User: The target is a tail assembly chaperone from Victivallis, possibly just one domain: MAEKNIILSIGGTDFNFAVDTASYNKYVNEIKPDDKVSPSIRFARRSLTDEKQRAALDDLCDQGLAVDVAGALVEAFRPAVEIEVKNLPSGSKH

The starting binder is a nanobody: QVQLVETGGGLVQTGGSLRLSCKASGRTSTLYGAGWFRQAPGKERDFVAKIRWSDGHKTYADSVKGRFTISRDNASNMVYLLMNNLKPEDTAVYYCAAHSSLITIVGISSNYNYWGQGTQVTVSS

This is the structural model for those sequences.
Amino acid sequence: MAEKNIILSIGGTDFNFAVDTASYNKYVNEIKPDDKVSPSIRFARRSLTDEKQRAALDDLCDQGLAVDVAGALVEAFRPAVEIEVKNLPSGSKH
Amino acid sequence: QVQLVETGGGLVQTGGSLRLSCKASGRTSTLYGAGWFRQAPGKERDFVAKIRWSDGHKTYADSVKGRFTISRDNASNMVYLLMNNLKPEDTAVYYCAAHSSLITIVGISSNYNYWGQGTQVTVSS
């Protein structure tokens, strides 16, 4: 079971997380259209590796950022694959 | 509205040292951190190091720990990467990068808002 160490900079403060496949799968299976916040809080909290940061993380969740934090952890654990469509107009830079 | 300009790249022998510099200008007060990524031909941009803007806390990729040192001069808005004990596998284009987004994944290049032009580092045998 692979574990990935993830650092998120949130408002300029670095938070340390660790995510493995089982924890990621549990989050994906728990999230639903009408139940996103509670699973996101649980995922972010169980992923935090520095216990001194728990109060700060809880404050972020109270500010309504739990889904955003969980989303960043998902992205860091499973980076998006860029798929280029043949003949797609190239109007965007980068 | 932040501009980053790298200098200091070049050709160096294995075991040698090089210091990269990055000048940050513009609305630098909006930055949460700055650092370095590198890209070898045919590879993705890899995280090298980051320094937190507020207090100078440093984060390094495992592959460079103990050999590279990131630092910042607050007065000049310069970010430095001192590279010691260089190896051929350190050969890459090195990019200065900075972030101002509320949430940034420290090790992932797509999460950084500002980029320099890159400077080539070549480490020969």
């Amino acid at each position: 079971m692979a574990e990935k160490n993830i650092i998120l900079s949130i408002g300029g403060t670095d938070f340390n997380f660790a995510v493995d496949t089982a924890s990621y799968n549990k989050y994906v299976n728990e999230i639903k259209p009408d139940d996103k916040v509670s699973p996101s809080i649980r995922f972010a909290r169980r992923s935090l590796t520095d216990e001194k940061q728990r109060a700060a993380l809880d404050d972020l969740c109270d500010q309504g950022l739990a889904v955003d934090v969980a989303g960043a952890l998902v992205e860091a654990f499973r980076p998006a694959v860029e798929i280029e469509v043949k003949n797609l107009p190239s109007g965007s830079k980068h | 509205q932040v501009q980053l300009v790298e200098t200091g790249g070049g050709l160096v022998q294995t075991g040698g040292s090089l210091r990269l510099s990055c000048k940050a200008s513009g609305r630098t007060s909006t930055l949460y951190g700055a650092g370095w990524f590198r890209q070898a031909p045919g590879k993705e941009r890899d995280f090298v190091a980051k320094i937190r803007w507020s207090d100078g806390h440093k984060t390094y990729a495992d592959s460079v720990k103990g050999r590279f040192t990131i630092s910042r001069d607050n007065a000049s808005n310069m970010v430095y990467l001192l590279m010691n004990n260089l190896k051929p596998e350190d050969t890459a284009v090195y990019y200065c990068a900075a972030h101002s987004s509320l949430i940034t994944i420290v090790g992932i290049s797509s999460n950084y808002n500002y980029w320099g032009q890159g400077t080539q580092v070549t480490v020969s045998s």

Where do they meet?

Model: The nanobody's CDR3 loop pairs with a target strand: binder Leu102, Thr104 and Val106 form backbone hydrogen bonds with target Gly11, Ser9 and Ile7, respectively. Binder Ile103 and Ile105 pack against that strand and a neighbouring helix. Binder Tyr32 in CDR1 covers target Gly11 and Gly12, while Lys50 and Arg52 in CDR2 form salt bridges with target Asp14.

Numbering is sequential along each chain, not by an antibody scheme. All structures and outcomes here are computed predictions, not measurements. Each trial builds on and is compared with the reference, the best design so far.

User: Does Leu102→Val make a worse binder?

Model: Yes, predicted binding is far worse. Leu102 rests against target Leu65, and the variant has no reliable placement on the target. Shorter, beta-branched valine may fail to reach that hydrophobic partner.

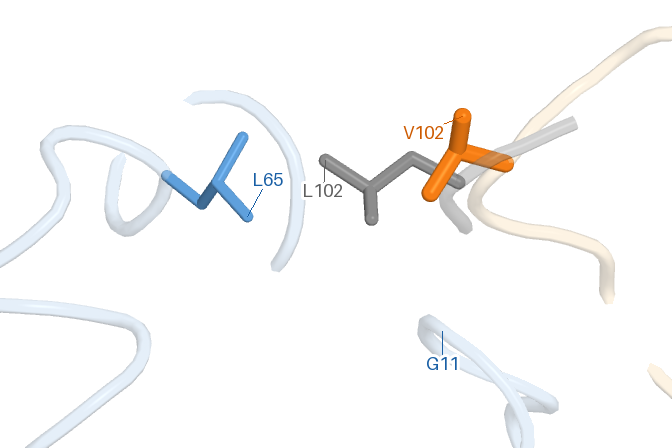
Leu102→Val near target Gly11 and Leu65, with the old side chain gray, the new one orange and target residues blue. Each close-up shows one of several predicted models, with close polar atoms joined by dashes; the discussion ignores those that don't recur across predictions.

User: Which way does Tyr32→Thr + Arg52→Tyr shift affinity?

Model: Sharply downward, in the prediction. The ring over target Gly11 and Gly12 goes, as does a charge paired with target Asp14, and no dependable complex emerges. Either substitution could be responsible.

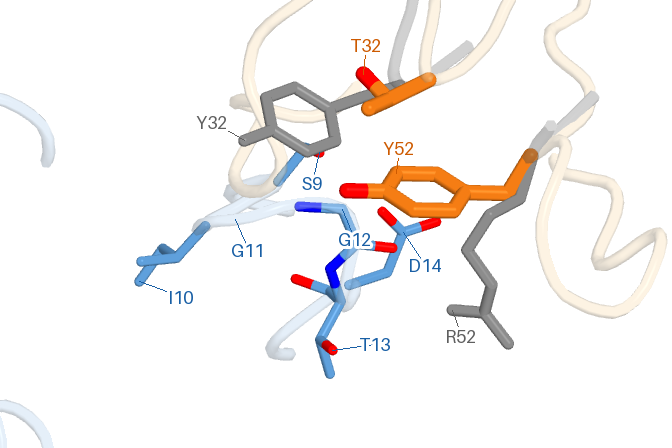
Tyr32→Thr + Arg52→Tyr overlaid on the reference pose, along target Ser9 to Asp14.

User: With Lys50→Pro + Ile108→Ala, is the complex more or less stable?

Model: Far less stable, as modelled, with no clear binding geometry. Proline cannot replace lysine's salt bridge to target Asp14, and alanine offers less surface to target Ala76. Their effects cannot be separated.

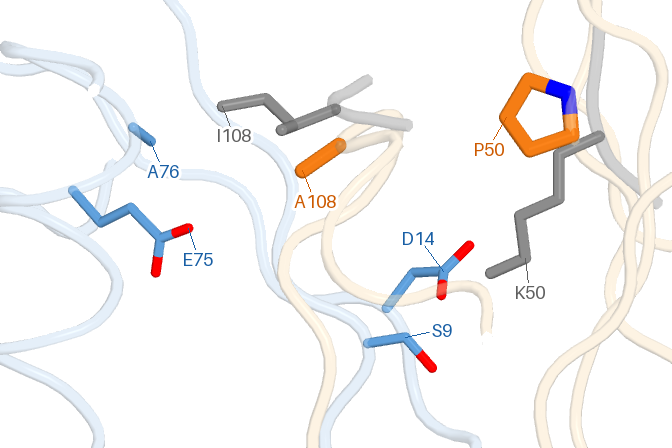
Lys50→Pro + Ile108→Ala overlaid on the reference pose, near target Asp14 and Ala76.

User: How does predicted affinity change with Ser110→Arg?

Model: Predicted affinity falls steeply. Ser110 only grazes target Glu75, and the variant cannot be placed with confidence. Arginine might seem suited to an acidic neighbour, so the contacts leave this unexplained.

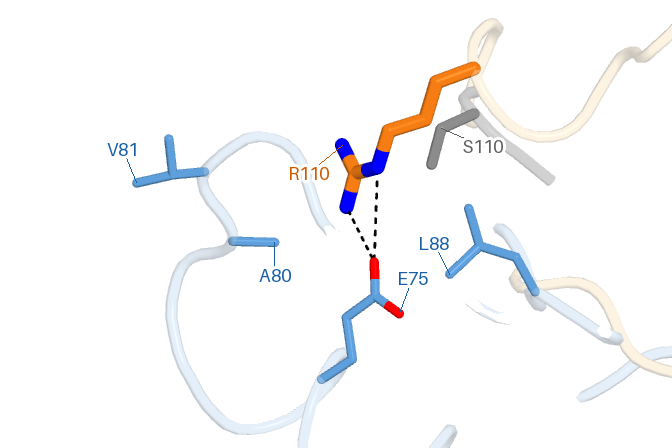
Ser110→Arg near target Glu75, Ala80, Val81 and Leu88.

User: Is Tyr32→Ala + Thr104→Gln a gain-of-binding variant?

Model: No, a large loss is predicted, and the docking becomes uncertain. Alanine lacks the ring that covers the target's glycines, while glutamine may support backbone pairing with target Ser9 less well than threonine.

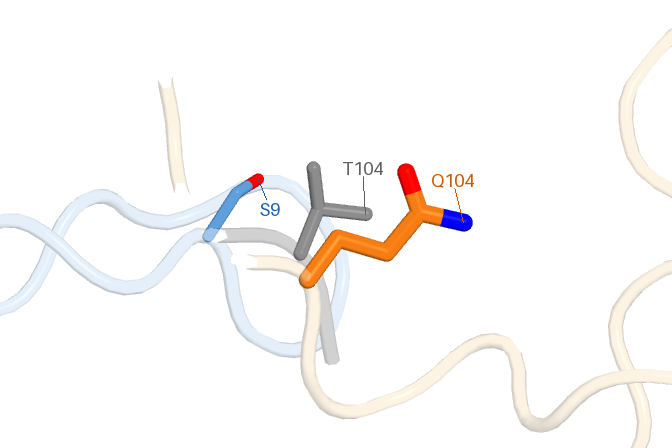
Thr104→Gln beside target Ser9.

User: Is binding worse with Tyr32→Arg?

Model: Yes, it is expected to be far worse, with no trustworthy pose. Target Gly11 and Gly12 lack side chains, and their exposed backbone probably suits a flat ring better than a flexible, charged chain.

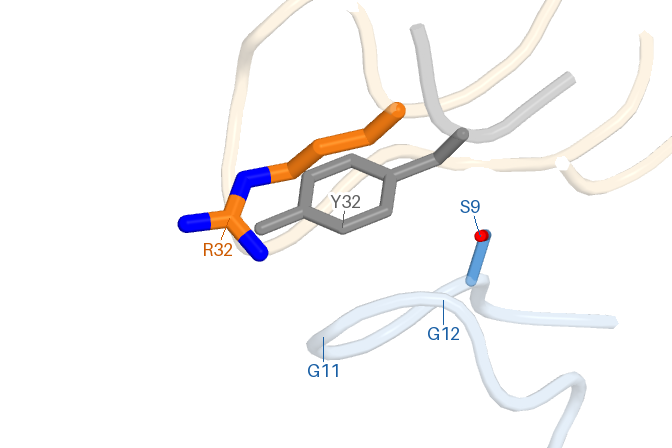
Tyr32→Arg near target Ser9, Gly11 and Gly12.

User: In which direction does Ile105→Asp + Ser110→Ala move affinity?

Model: Far downward, by prediction, leaving the binding mode unresolved. Ile105 nestles among target Leu8, Ala72, Glu75 and Ala76, where burying a negative charge is plausibly costly. Ser110 only brushes target Glu75, but its substitution may also contribute.

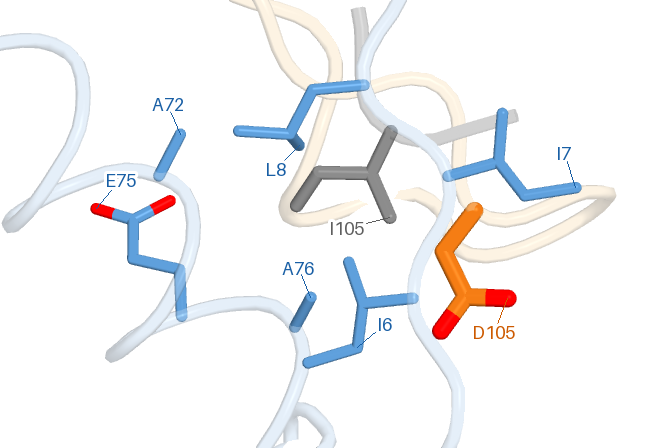
Ile105→Asp among target Leu8, Ala72, Glu75 and Ala76.

User: Would Tyr32→Lys make the complex more or less stable?

Model: The computed complex is far less stable and has no settled arrangement. Like arginine, lysine presumably cannot reproduce tyrosine's packing over target Gly11 and Gly12.

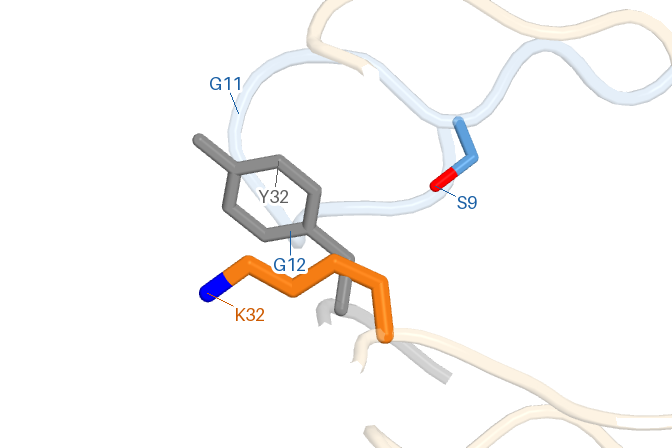
Tyr32→Lys near target Ser9, Gly11 and Gly12.

User: What does Tyr32→Leu do to affinity?

Model: Predicted affinity drops sharply, again without a reliable pose. Hydrophobicity alone seems insufficient over the target's glycines, which suggests that tyrosine's shape matters.

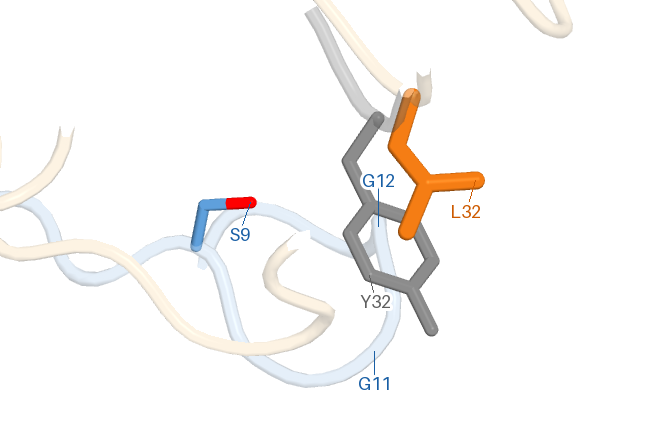
Tyr32→Leu overlaid on the reference pose, near target Gly11 and Gly12.

User: Does Lys58→Pro count as a gain of binding?

Model: Yes, a gain is predicted, and this becomes the reference. Neither residue keeps a steady hold on the target, so contacts do not explain it. Proline might stiffen CDR2 in a useful shape.

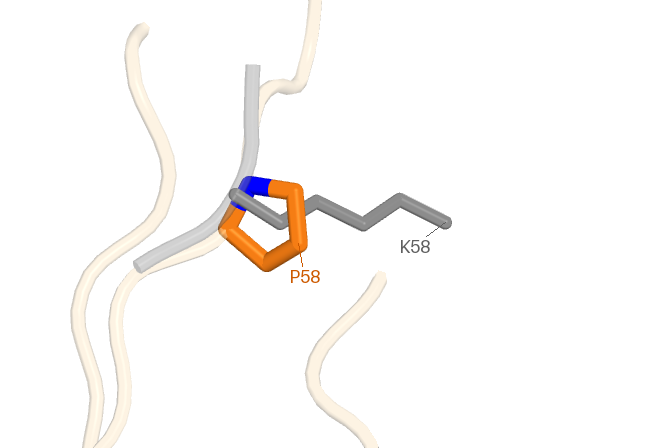
Lys58→Pro, with no target residue close enough to draw.

User: Is the binder worse after Thr104→His + Ile108→Leu?

Model: Yes, far worse in the prediction, with its placement uncertain. In the reference, Thr104 pairs with target Ser9 and Ile108 just skims target Ala76. Both substitutions remove beta-branching, which may help shape CDR3.

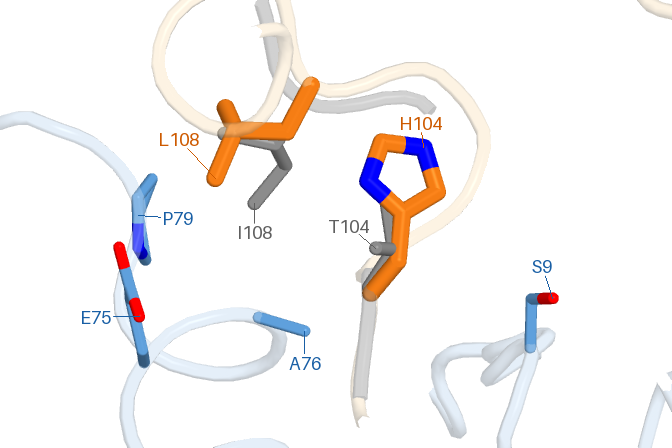
Thr104→His + Ile108→Leu near target Ser9, Glu75, Ala76 and Pro79.

User: Which way does Arg52→Tyr alone shift affinity?

Model: Modelled affinity goes steeply downward, and no convincing complex appears. Tyrosine cannot form arginine's salt bridge with target Asp14, though the trouble may instead be fitting a rigid, bulky ring here.

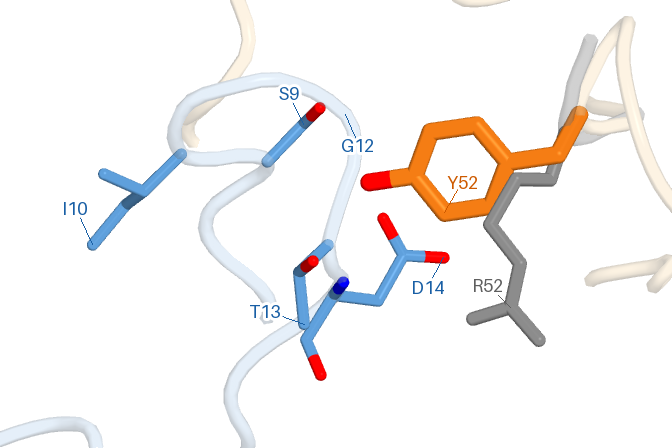
Arg52→Tyr overlaid on the reference pose, near target Gly12, Thr13 and Asp14.

User: Does Thr104→Ile leave the complex more or less stable?

Model: Less stable, as predicted. Isoleucine keeps the backbone bond to target Ser9 and adds packing there. Meanwhile, binder Arg52 trades its salt bridge with target Asp14 for packing on target Gly12, and binder Thr59 gains a hydrogen bond to that aspartate. These mixed changes give no clear cause.

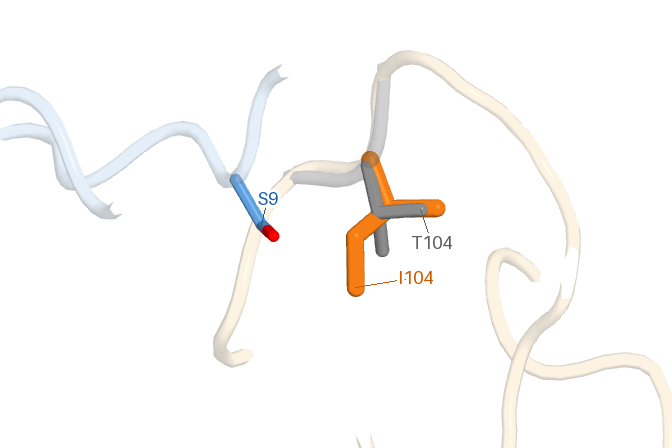
Thr104→Ile beside target Ser9.

User: How does affinity respond to Pro58→Lys + Ile108→Thr?

Model: Predicted affinity falls greatly, and the pose becomes doubtful. Restoring Lys58 undoes the earlier gain, but the starting design docks with that lysine. Polar threonine near target Ala76 therefore probably adds to the loss.

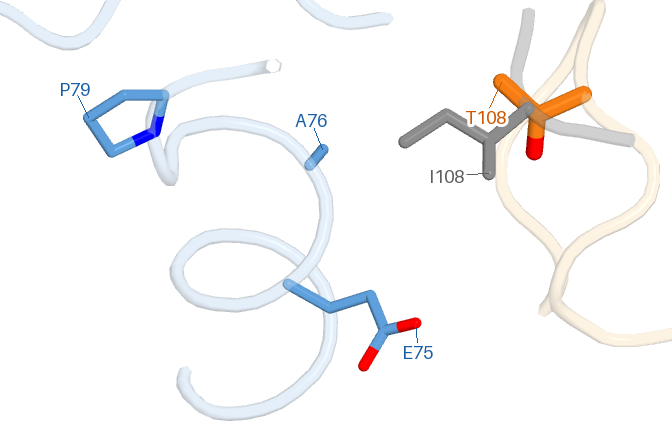
Ile108→Thr near target Glu75, Ala76 and Pro79.

User: Should Leu102→Pro + Asn111→Asp be considered a gain?

Model: No, predicted binding is far weaker, with no well-defined complex. Proline lacks an amide hydrogen and could disturb Leu102's pairing with target Gly11 and packing on target Leu65. Asn111 hydrogen-bonds to target Glu75, which aspartate could repel.

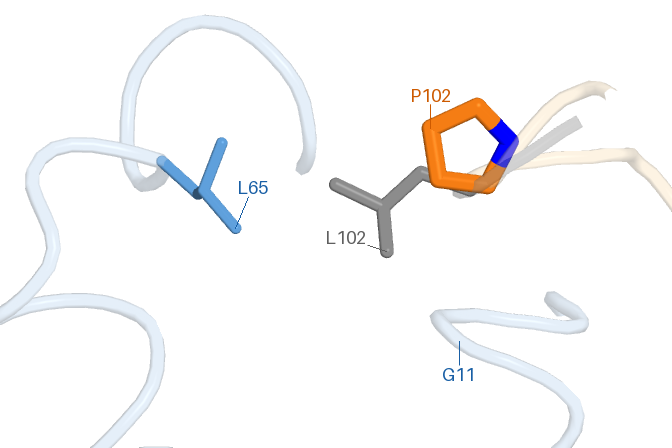
Leu102→Pro near target Gly11 and Leu65.

User: Does Arg52→Asn bind worse than the reference?

Model: No, it is predicted to bind better and joins Pro58 in the reference. The salt bridge gives way to a hydrogen bond with target Gly12's backbone, and binder Thr59 gains one to target Asp14. A compact polar residue seems to suit this spot better than arginine or tyrosine.

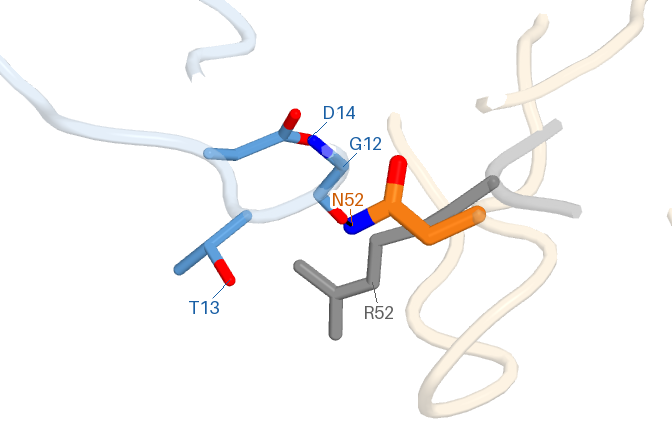
Arg52→Asn near target Gly12, Thr13 and Asp14.

User: Where does Leu102→Glu + Thr104→Ser send affinity?

Model: Far downward, as computed. Both backbone bonds survive, and binder Lys50 gains a hydrogen bond to target Ser9, but packing on target Leu65 disappears. That fits a need for leucine's hydrophobic reach, although serine may share the blame.

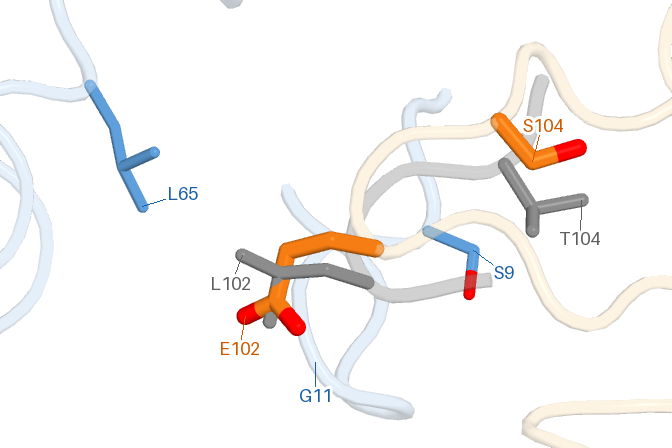
Leu102→Glu + Thr104→Ser near target Ser9, Gly11 and Leu65.

User: Is the complex more or less stable with Gly56→Asp?

Model: About equally stable in the prediction, so the reference stays. Neither residue at this CDR2 position consistently touches the target.

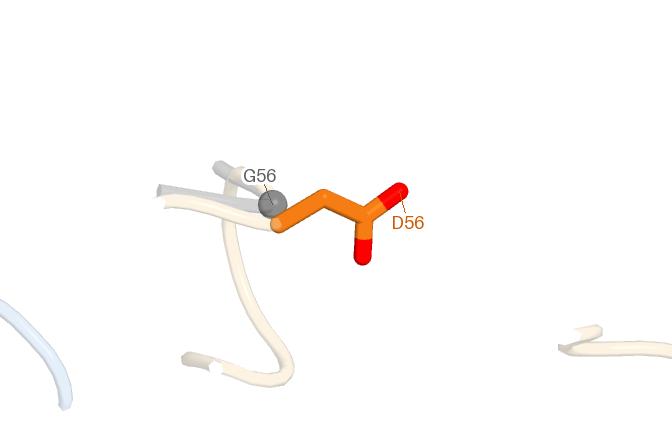
Gly56→Asp, with no target residue near enough to show.

User: What happens to affinity with His99→Phe + Ser109→Ala?

Model: Predicted affinity rises, and both substitutions enter the reference. Histidine scarcely reaches target Ser9, whereas phenylalanine packs against it. Binder position 109 makes no lasting contact either way. The added packing is a plausible cause, but neither substitution is tested alone.

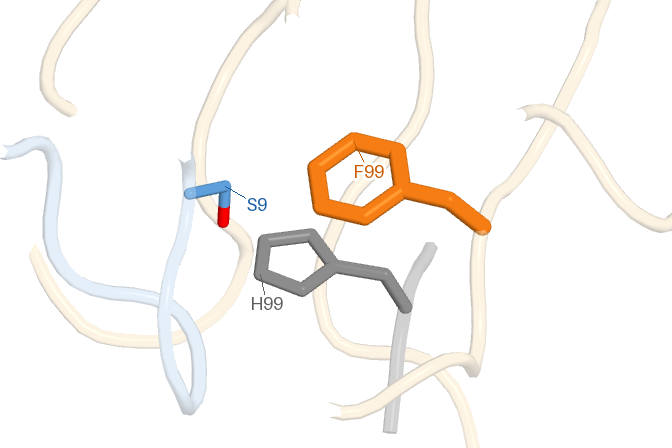
His99→Phe beside target Ser9.

User: Which design is best overall?

Model: The one carrying Arg52→Asn + Lys58→Pro + His99→Phe + Ser109→Ala. It is predicted to bind far better than the start, with a confidently modelled interface.

Its sequence is: QVQLVETGGGLVQTGGSLRLSCKASGRTSTLYGAGWFRQAPGKERDFVAKINWSDGHPTYADSVKGRFTISRDNASNMVYLLMNNLKPEDTAVYYCAAFSSLITIVGIASNYNYWGQGTQVTVSS

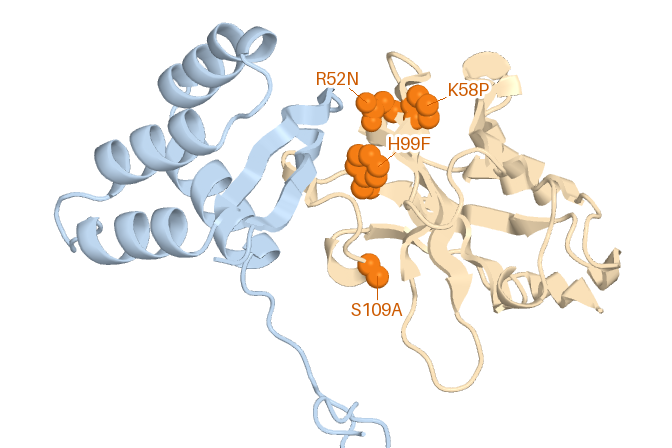
The final complex, with the target pale blue, the binder pale orange and the substituted side chains as orange spheres.

User: What does this target want from a binder?

Model: The predictions favor a CDR3 whose Leu102, Thr104 and Val106 pair with the target strand, backed by hydrophobic packing: Leu102 on target Leu65, Ile103 on target Ile10, Asp68 and Val69, and Ile105 between target Leu8 and the helix.

Around that core, they favor binder Tyr32 over the target's glycines, compact polar Asn52 at target Gly12, positive Lys50 and hydroxyl-bearing Thr59 at target Asp14, and neutral Asn111 at target Glu75. Binder Pro58 helps without steady contact, and Phe99 with Ala109 helps as a pair.

In the binder, they disfavor charged or aliphatic replacements for Tyr32, tyrosine at 52, valine at 102, isoleucine at 104 and arginine at 110. Acidic residues at 102 or 105 and replacements for Ile108 also look risky, though that evidence comes from paired substitutions.